# A nanobody against a DUF732 protein

The target is the DUF732 domain-containing protein from Corynebacterium variabile.

Target sequence: MDGVYADMLQDEGIDVTAGDIARASTAVCDAFDGGAGQGEALGIVEETTGATGWQATRILQAGVLSRCSQYVDSTY

Starting nanobody sequence: QVQLVESGGSLVQPGGSLRLSCAASGRTDSILVMGWFRQAPGKEREFVAAINWGDGTINYADSAKGRFTLSRDNTKNTVYLQMNSLKPDDTAVYYCAAYAIDRSGGKRSLYRYWGQGTQVTVSS

Co-folded model of the target and the binder:
Amino acid sequence: MDGVYADMLQDEGIDVTAGDIARASTAVCDAFDGGAGQGEALGIVEETTGATGWQATRILQAGVLSRCSQYVDSTY
Amino acid sequence: QVQLVESGGSLVQPGGSLRLSCAASGRTDSILVMGWFRQAPGKEREFVAAINWGDGTINYADSAKGRFTLSRDNTKNTVYLQMNSLKPDDTAVYYCAAYAIDRSGGKRSLYRYWGQGTQVTVSS
Repeated sequence: MDGVYADMLQDEGIDVTAGDIARASTAVCDAFDGGAGQGEALGIVEETTGATGWQATRILQAGVLSRCSQYVDSTY
Repeated sequence: QVQLVESGGSLVQPGGSLRLSCAASGRTDSILVMGWFRQAPGKEREFVAAINWGDGTINYADSAKGRFTLSRDNTKNTVYLQMNSLKPDDTAVYYCAAYAIDRSGGKRSLYRYWGQGTQVTVSS
């Protein structure tokens, strides 16, 4: 599944690998389980992938959909 | 590119059960995640449950755990939400949602598609 999300993000011009998605989503899902908000989650995406702005938001959304879709509304 | 049709919403008594269905049509081979949200009057829409199409992983909102069960029928591109032990707080319009890859504009991109909603009312 992470490869499908990586391919989609690359089509949008976002330079990430399936490994980047796996690491980001794992860290983000753990943070949300611990009560993190969107800002902290975006910070984790930035730390794990280097992406910022709208690209970080897209990666966050893909990572949450991949592993912890219960938090999807926190990605908007 | 994906159409969603919900069914099963009804008026039920507290403690009762309902089964919601959502059938997907169109580019269903592109679906990655499918599930349910709900919106009660005067409240924000909230996640209920979703299933990852590829590996079958299911995630539930805390409010749904233990009472609601999401399942799928791969042969019909359909998800079901079995709702048991219904409470007045479960009263809402329930929306089916699908996250799918769509090639509008020549690039793969992720879109969220919504059904029209089905009303669930829990009242004695």

All structures and outcomes here are computed predictions, not measurements, and real binding may differ.

## The CDR2 and CDR3 contacts

Q: Trial 1 makes two binder mutations, Asn52→Ser and Tyr99→Ala (numbered sequentially along the chain). Asn52, in the CDR2 loop, hydrogen-bonds to the backbone of target Ser66, while Tyr99, in CDR3, rests against target Leu65 and Val72. What is the impact on binding?

A: Predicted binding strength falls sharply, so the starting design remains the baseline, the best design so far. The variant has no reliable placement on the target. Shorter side chains may give up both a hydrogen bond and hydrophobic packing, but this trial cannot separate the two.

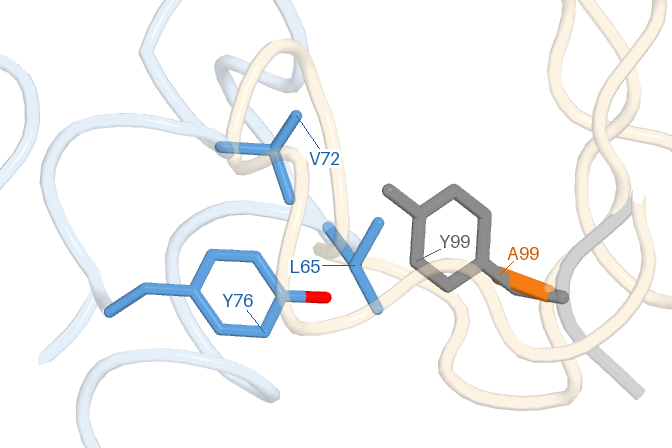
Tyr99→Ala laid onto the baseline pose near target Leu65, Val72 and Tyr76, with the old side chain gray, the new one orange and target residues blue. In every panel, a dashed line is a polar contact in that particular model; the discussion ignores those that don't recur across predictions.

Q: Trial 2 is Arg112→Tyr. This CDR3 arginine forms a salt bridge with target Asp73 and lies against target Tyr76. Would tyrosine hold the target more firmly?

A: No, far less firmly in the prediction, and the baseline stays. No dependable binding pose emerges. One possibility is that a broad, rigid ring fits poorly where a flexible, charged side chain sits.

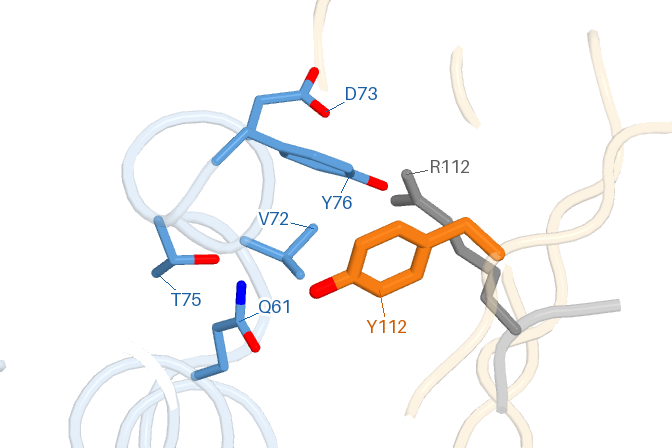
Arg112→Tyr beside target Gln61, Val72, Asp73, Thr75 and Tyr76.

Q: Trial 3 is Arg108→Tyr, also in CDR3. Arg108 touches Asp7 and Asp11 on a target helix, forming a salt bridge with Asp11. Is this a gain-of-binding variant?

A: No, it is predicted to lose binding and is dropped. The tyrosine touches target Asp7 and Met8, but the salt bridge is gone. Binder Leu32 also loses target Val4, and binder Leu110 loses target Met8. A neutral ring is probably a poor substitute for a positive charge beside two aspartates.

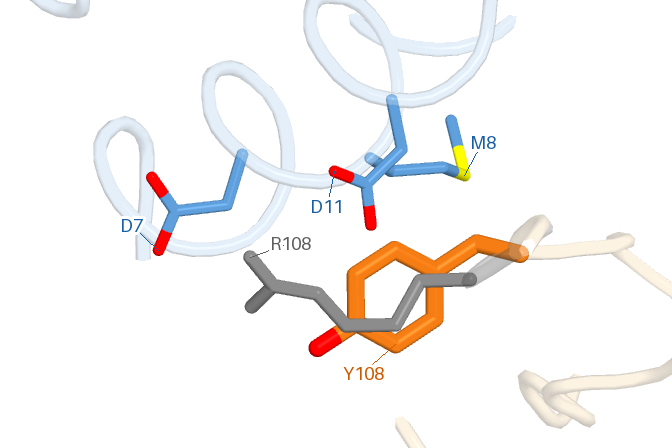
Arg108→Tyr with target Asp7, Met8 and Asp11.

Q: Trial 4 is Asn59→Ser in CDR2. Asn59 meets a target loop, touching Cys68 and Gln70 and hydrogen-bonding to Ser69. How does binding respond?

A: Modelled binding strength drops steeply, so Asn59 stays. Serine touches and hydrogen-bonds to target Gln70 alone. Binder Tyr99 picks up target Tyr76, but binder Asn52 loses its bond to the target's Ser66 backbone. The longer amide of Asn59 likely helps seat CDR2 as a whole.

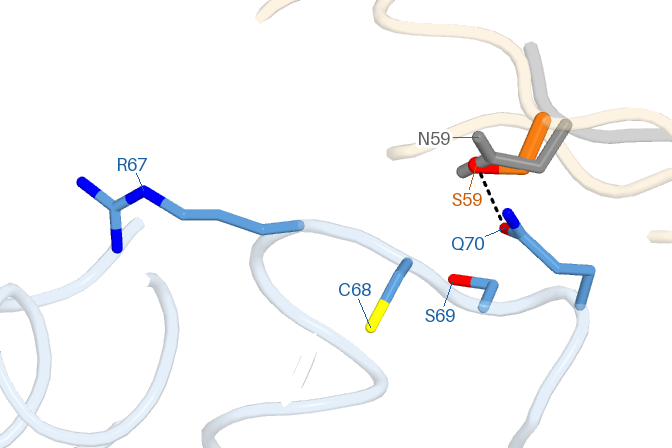
Asn59→Ser against target Arg67, Cys68, Ser69 and Gln70.

## Binder Leu110 and the surrounding loops

Q: Trial 5 pairs Asn59→Ser with Leu110→Tyr. Asn59 contacts target Cys68, Ser69 and Gln70, and Leu110, in CDR3, nestles against target Met8 and Leu65. Would the pair give a firmer hold?

A: No, the expected hold is much weaker, and neither mutation is kept. The complex has no trustworthy arrangement. Since Asn59→Ser is already costly alone, this says little about the tyrosine.

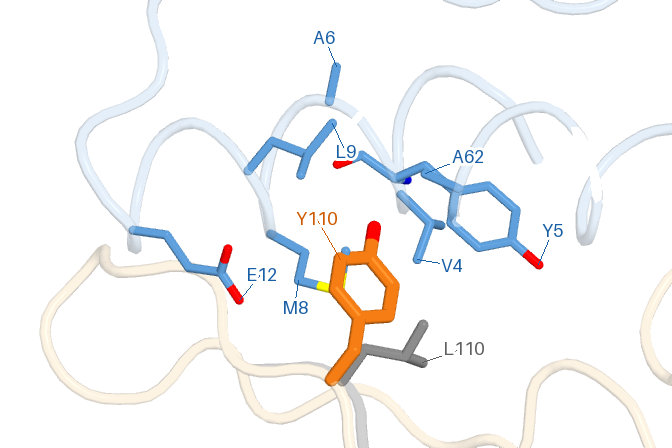
Leu110→Tyr laid onto the baseline pose, among target residues including Tyr5, Met8, Leu9 and Ala62.

Q: Trial 6 is Leu110→Met, replacing the same leucine against target Met8 and Leu65. Does it count as a gain of binding?

A: No, predicted binding is about neutral, and the baseline keeps leucine. Methionine reaches both of the same partners. Binder Asp55 gains a contact with target Met1 and binder Arg108 bonds to the target's Asp7 backbone, while binder Leu32 loses target Val4. Another nonpolar chain of similar size seems to serve this patch equally well.

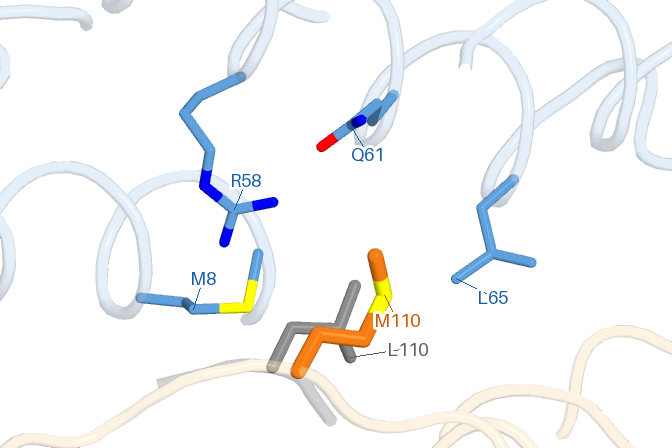
Leu110→Met with target Met8, Arg58, Gln61 and Leu65.

Q: Trial 7 is Ser104→Glu, at a CDR3 position with no consistent target contact. What happens to binding strength?

A: It is predicted to increase, and Glu104 enters the baseline. The glutamate makes no lasting contact either. Elsewhere, binder Ser109 settles against target Glu12, and binder Arg108 loses its packing against target Asp11. These shifts do not explain the gain.

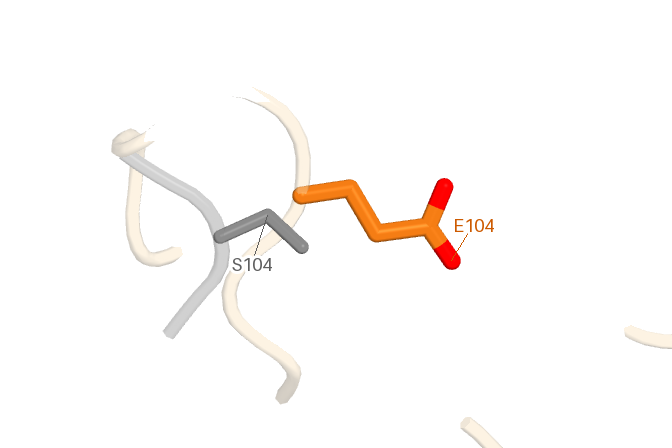
Ser104→Glu, with no target residue near enough to draw.

Q: Trial 8 combines Asn52→Ser and Leu110→Ser. In the baseline, Asn52 bonds to the backbone of target Ser66 and Leu110 touches target Met8. Would two serines grip more firmly?

A: No, the computed grip is far weaker, and both are discarded. The binder's position becomes uncertain. Serine may be too short for the backbone bond, too small and polar to replace leucine, or both.

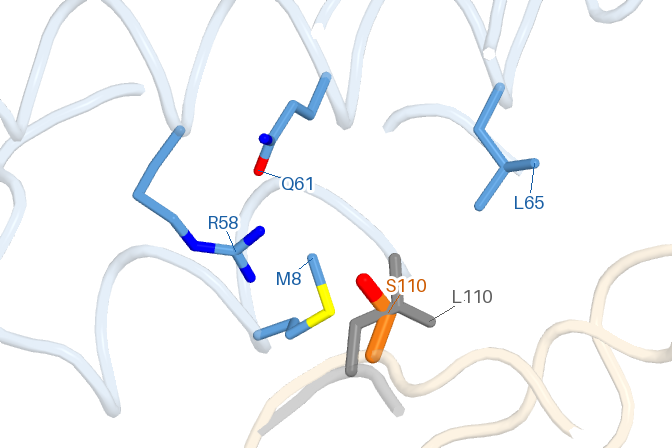
Leu110→Ser near target Met8, Arg58, Gln61 and Leu65.

Q: Trial 9 makes Val33→Leu in CDR1 and Gly54→Arg in CDR2. Val33 sits against target Leu65, and Gly54 only grazes target Met1. Should this be considered a gain-of-binding variant?

A: No, it loses binding in the prediction, leaving the baseline unchanged. Leu33 touches target Leu65 and Ser69, while Arg54 forms a salt bridge with target Asp2 and contacts target Val4. Meanwhile binder Leu32 loses Val4, and binder Ser109 stops packing against target Glu12. The added bulk may unsettle neighbouring contacts, though neither mutation can be singled out.

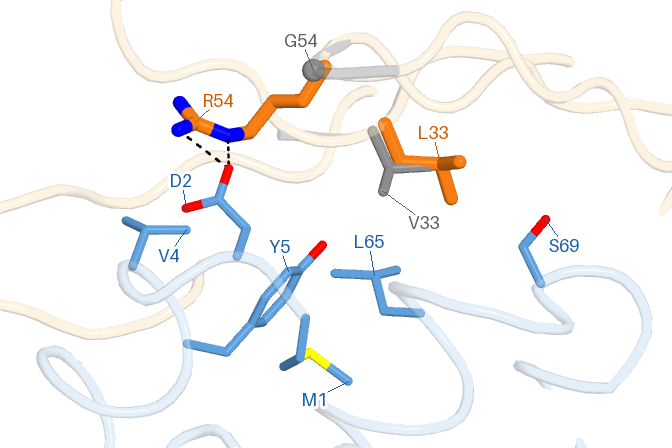
Val33→Leu and Gly54→Arg with target Met1, Asp2, Val4, Tyr5, Leu65 and Ser69.

## CDR3, from the target's helices to its tail

Q: Trial 10 is Ser109→Tyr. Ser109 hydrogen-bonds to target Glu12 and Arg58 and also lies against Glu12. What is the effect on binding?

A: Predicted binding strength is essentially unaffected, so the mutation is not carried forward. Tyrosine gives up those bonds and merely brushes target Met8. However, binder Lys107 gains contact with target Asp11, and binder Arg108 with target Asp7 and Met8. Either these compensate, or the serine's bonds contribute little.

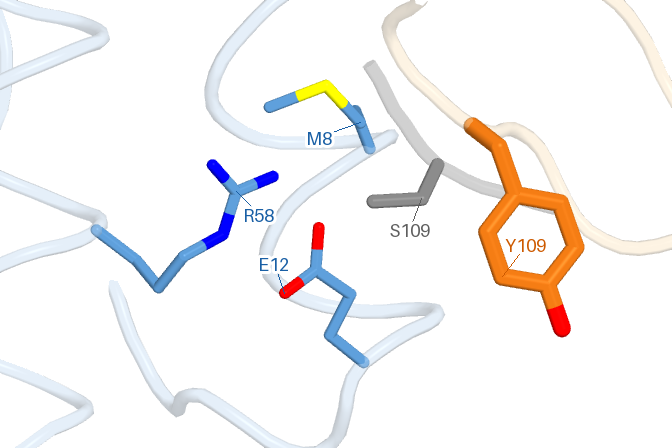
Ser109→Tyr beside target Met8, Glu12 and Arg58.

Q: Trial 11 is Tyr99→Gly, at the ring that covers target Leu65 and Val72. Would glycine make the binder hold on more firmly?

A: No, much less firmly according to the model, and Tyr99 stays. No convincing bound structure is found. Removing the side chain probably leaves a gap over two hydrophobic residues, and glycine may also loosen the loop.

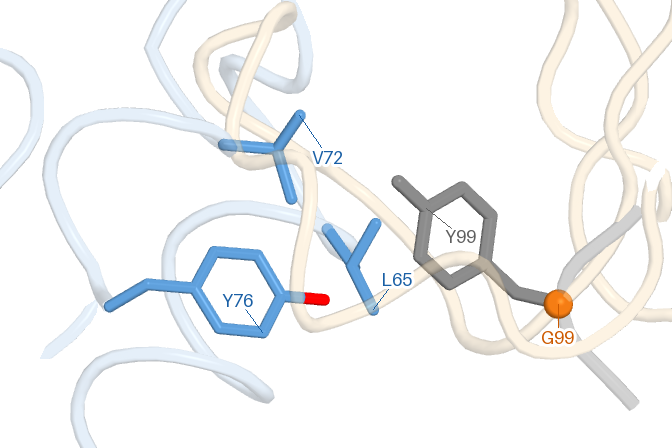
Tyr99→Gly laid onto the baseline pose near target Leu65, Val72 and Tyr76.

Q: Trial 12 combines Ser109→Arg and Arg112→Glu. Ser109 bonds to target Glu12 and Arg58, while Arg112 pairs with target Asp73 and leans on target Tyr76. Does this variant gain binding?

A: Yes, it is predicted to gain binding, and both mutations join the baseline. Arg109 only skims target Met8. Glu112 gives up the salt bridge but touches and hydrogen-bonds to target Tyr76.

Binder Tyr99 now bonds to Tyr76 too, the backbone of binder Phe47 bonds to target Asp73, and binder Ile101 meets target Val4. The new hydrogen bonds around the target's tail may outweigh the lost salt bridge, although the gain cannot be assigned to either mutation alone.

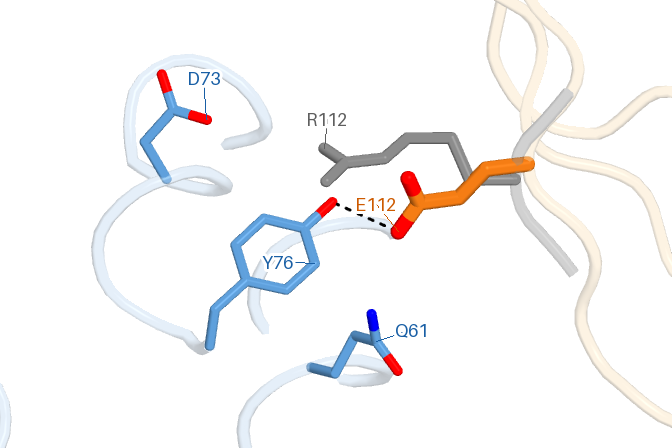
Arg112→Glu with target Gln61, Asp73 and Tyr76.

Q: Trial 13 makes Arg108→Met and Glu112→Trp. Arg108 now lies along target Asp7, Met8 and Asp11, with salt bridges to both aspartates and a bond from its backbone to Asp11. Glu112 bonds to target Tyr76. How does binding strength change?

A: Computed binding strength decreases greatly, and the baseline stands. The variant cannot be placed with confidence. Losing the charge at 108 and adding a ring at 112 each echo an earlier setback, so either could be responsible.

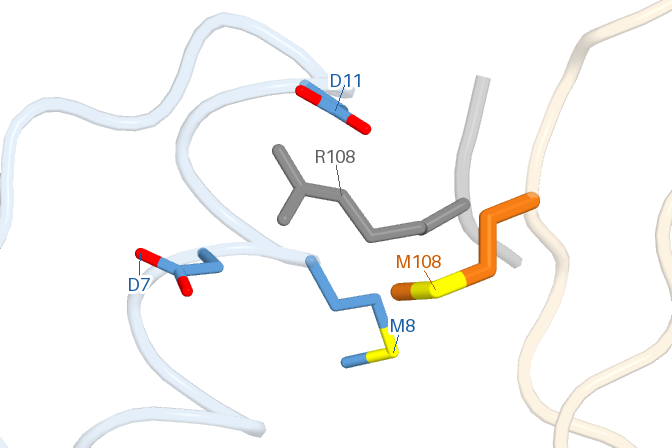
Arg108→Met laid onto the baseline pose beside target Asp7, Met8 and Asp11.

## The surface around target Met8 and Leu65

Q: Trial 14 is Leu110→Phe. In the current baseline, Leu110 touches target Met8, Gln61 and Leu65, all on helices. Would phenylalanine hold them more firmly?

A: No, the predicted hold is far weaker, and leucine stays. There is no well-defined pose to inspect. Phenylalanine is hydrophobic too, so the likely problem is the size and flat shape of its ring.

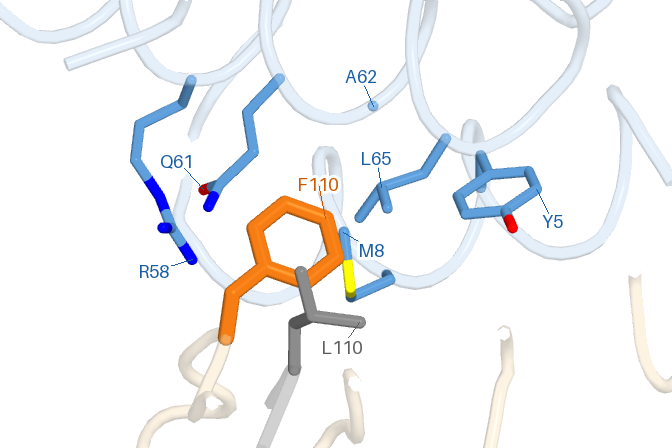
Leu110→Phe among target Tyr5, Met8, Arg58, Gln61, Ala62 and Leu65.

Q: Trial 15 is Leu110→Ile, moving the branch point of the side chain that meets target Met8, Gln61 and Leu65. Is this a gain of binding?

A: No, modelled binding is roughly neutral, and the baseline is unchanged. Isoleucine keeps all three partners and adds target Tyr5, while binder Arg108 bonds to the target's Asp7 backbone. Against that, binder Arg109 approaches the like-charged target Arg58. Binder Phe47 and Tyr99 lose their hydrogen bonds to the target's tail, and binder Leu32 loses target Val4. A similarly sized aliphatic chain appears to fit, with the other shifts perhaps cancelling out.

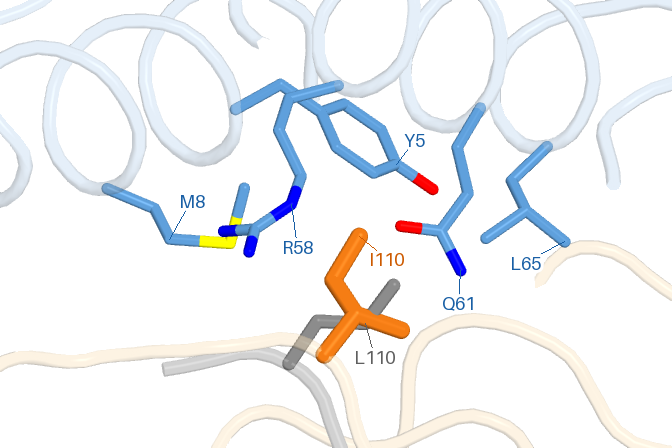
Leu110→Ile with target Tyr5, Met8, Arg58, Gln61 and Leu65.

Q: Trial 16 is Leu110→Asn, placing an amide where leucine contacts target Met8, Gln61 and Leu65. What is the impact on binding?

A: Expected binding strength falls a long way, and the mutation is dropped. No reliable complex emerges. Asparagine is close to leucine in shape, which points to polarity: an amide shielded from water would find few hydrogen-bond partners on methionine and leucine side chains.

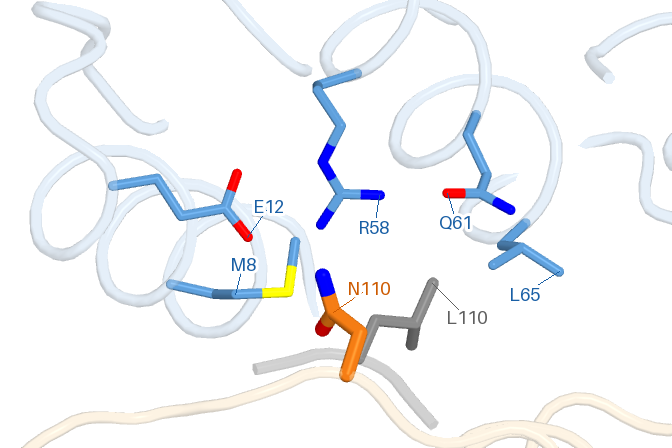
Leu110→Asn laid onto the baseline pose near target Met8, Glu12, Arg58, Gln61 and Leu65.

Q: Trial 17 is Tyr99→Phe. The tyrosine's ring rests on target Leu65 and Val72, and its hydroxyl bonds to target Tyr76. Without that hydroxyl, would the binder hold more firmly?

A: Yes, more firmly in the prediction, and Phe99 joins the baseline. The ring keeps both hydrophobic contacts, and binder Ile101 gains one with target Tyr5. The hydrogen bond appears dispensable, perhaps because a fully nonpolar ring is easier to bury here.

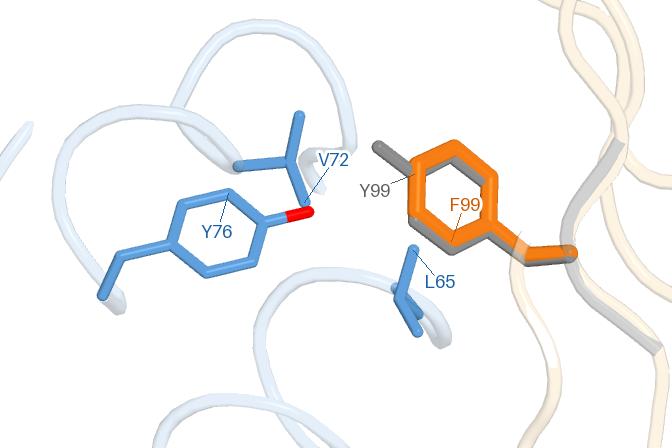
Tyr99→Phe against target Leu65, Val72 and Tyr76.

Q: Trial 18 repeats Leu110→Asn, now alongside Phe99. Leu110 still touches target Met8, Gln61 and Leu65. Is it a gain-of-binding variant in this setting?

A: No, the predicted loss is again large, and Leu110 remains. The pose is once more unresolved, consistent with a patch that needs a nonpolar partner whichever ring occupies binder position 99.

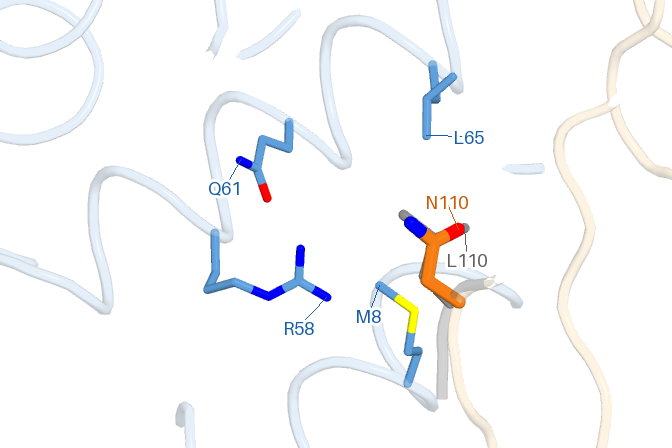
Leu110→Asn with target Met8, Arg58, Gln61 and Leu65.

Q: Trial 19 pairs Trp53→Ser in CDR2 with Arg109→Tyr in CDR3. Trp53 has no persistent target contact, and Arg109 only grazes target Met8. What does this do to binding?

A: Predicted binding strength increases, and both mutations are kept. Ser53 lightly brushes target Met1, and Tyr109 does the same to target Met8. Such faint contacts do not explain the improvement or show which mutation produces it.

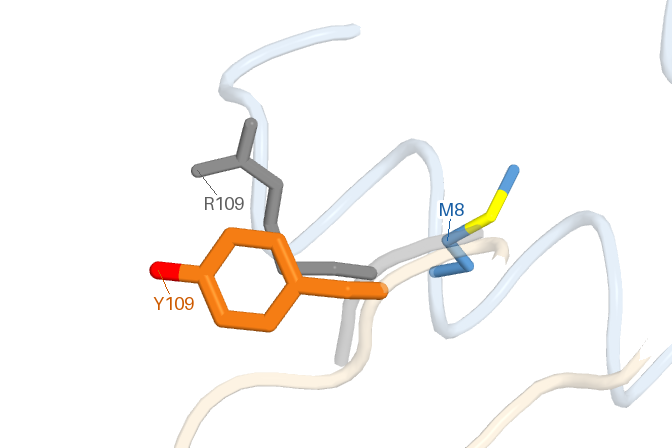
Arg109→Tyr near target Met8.

## The whole interface

The best design overall comes from trial 19 and is predicted to bind far better than the start, with a confidently modelled interface. It carries Trp53→Ser, Tyr99→Phe, Ser104→Glu, Ser109→Tyr and Arg112→Glu.

Final sequence: QVQLVESGGSLVQPGGSLRLSCAASGRTDSILVMGWFRQAPGKEREFVAAINSGDGTINYADSAKGRFTLSRDNTKNTVYLQMNSLKPDDTAVYYCAAFAIDREGGKRYLYEYWGQGTQVTVSS

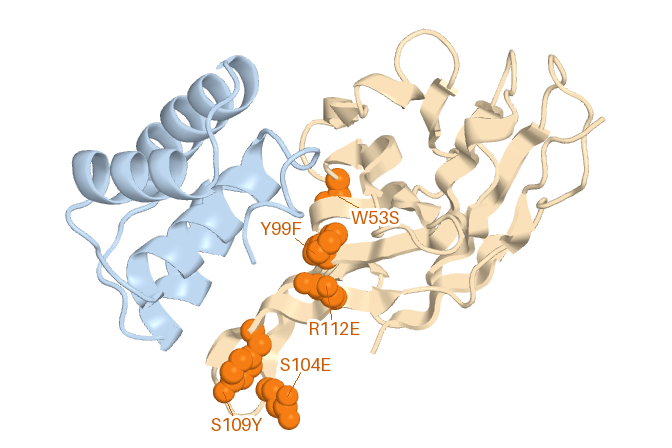
The final complex, with the target pale blue, the binder pale orange and side chains that differ from the start as orange spheres.

The predictions favor a binder that covers the hydrophobic surface around target Leu65 with closely fitting side chains. Binder position 99 does best with an aromatic ring over target Leu65 and Val72, with phenylalanine ahead of tyrosine. Position 110 suits a medium, nonaromatic, nonpolar chain: leucine, isoleucine or methionine. Binder Leu32, Val33 and Ile101 extend this cover across target Met1, Val4, Tyr5, Met8 and Leu65.

Around that centre, the predictions favor binder Arg108 facing target Asp7 and Asp11, and binder Asn59 against the target loop from Arg67 to Gln70. Binder Asn52 bonds to the target's Ser66 backbone and binder Glu112 to target Tyr76, though support for both comes from paired mutations. The binder's framework residues Phe37, Arg45 and Phe47 also meet the target's tail, but no trial changes them. Positions 53, 104 and 109 make little or no contact in the final design and appear to leave room for change.

The changes to avoid, by these predictions, are removing the ring at 99, putting a polar or aromatic residue at 110, placing a bulky ring at 112, shortening Asn59, and giving up the positive charge at 108.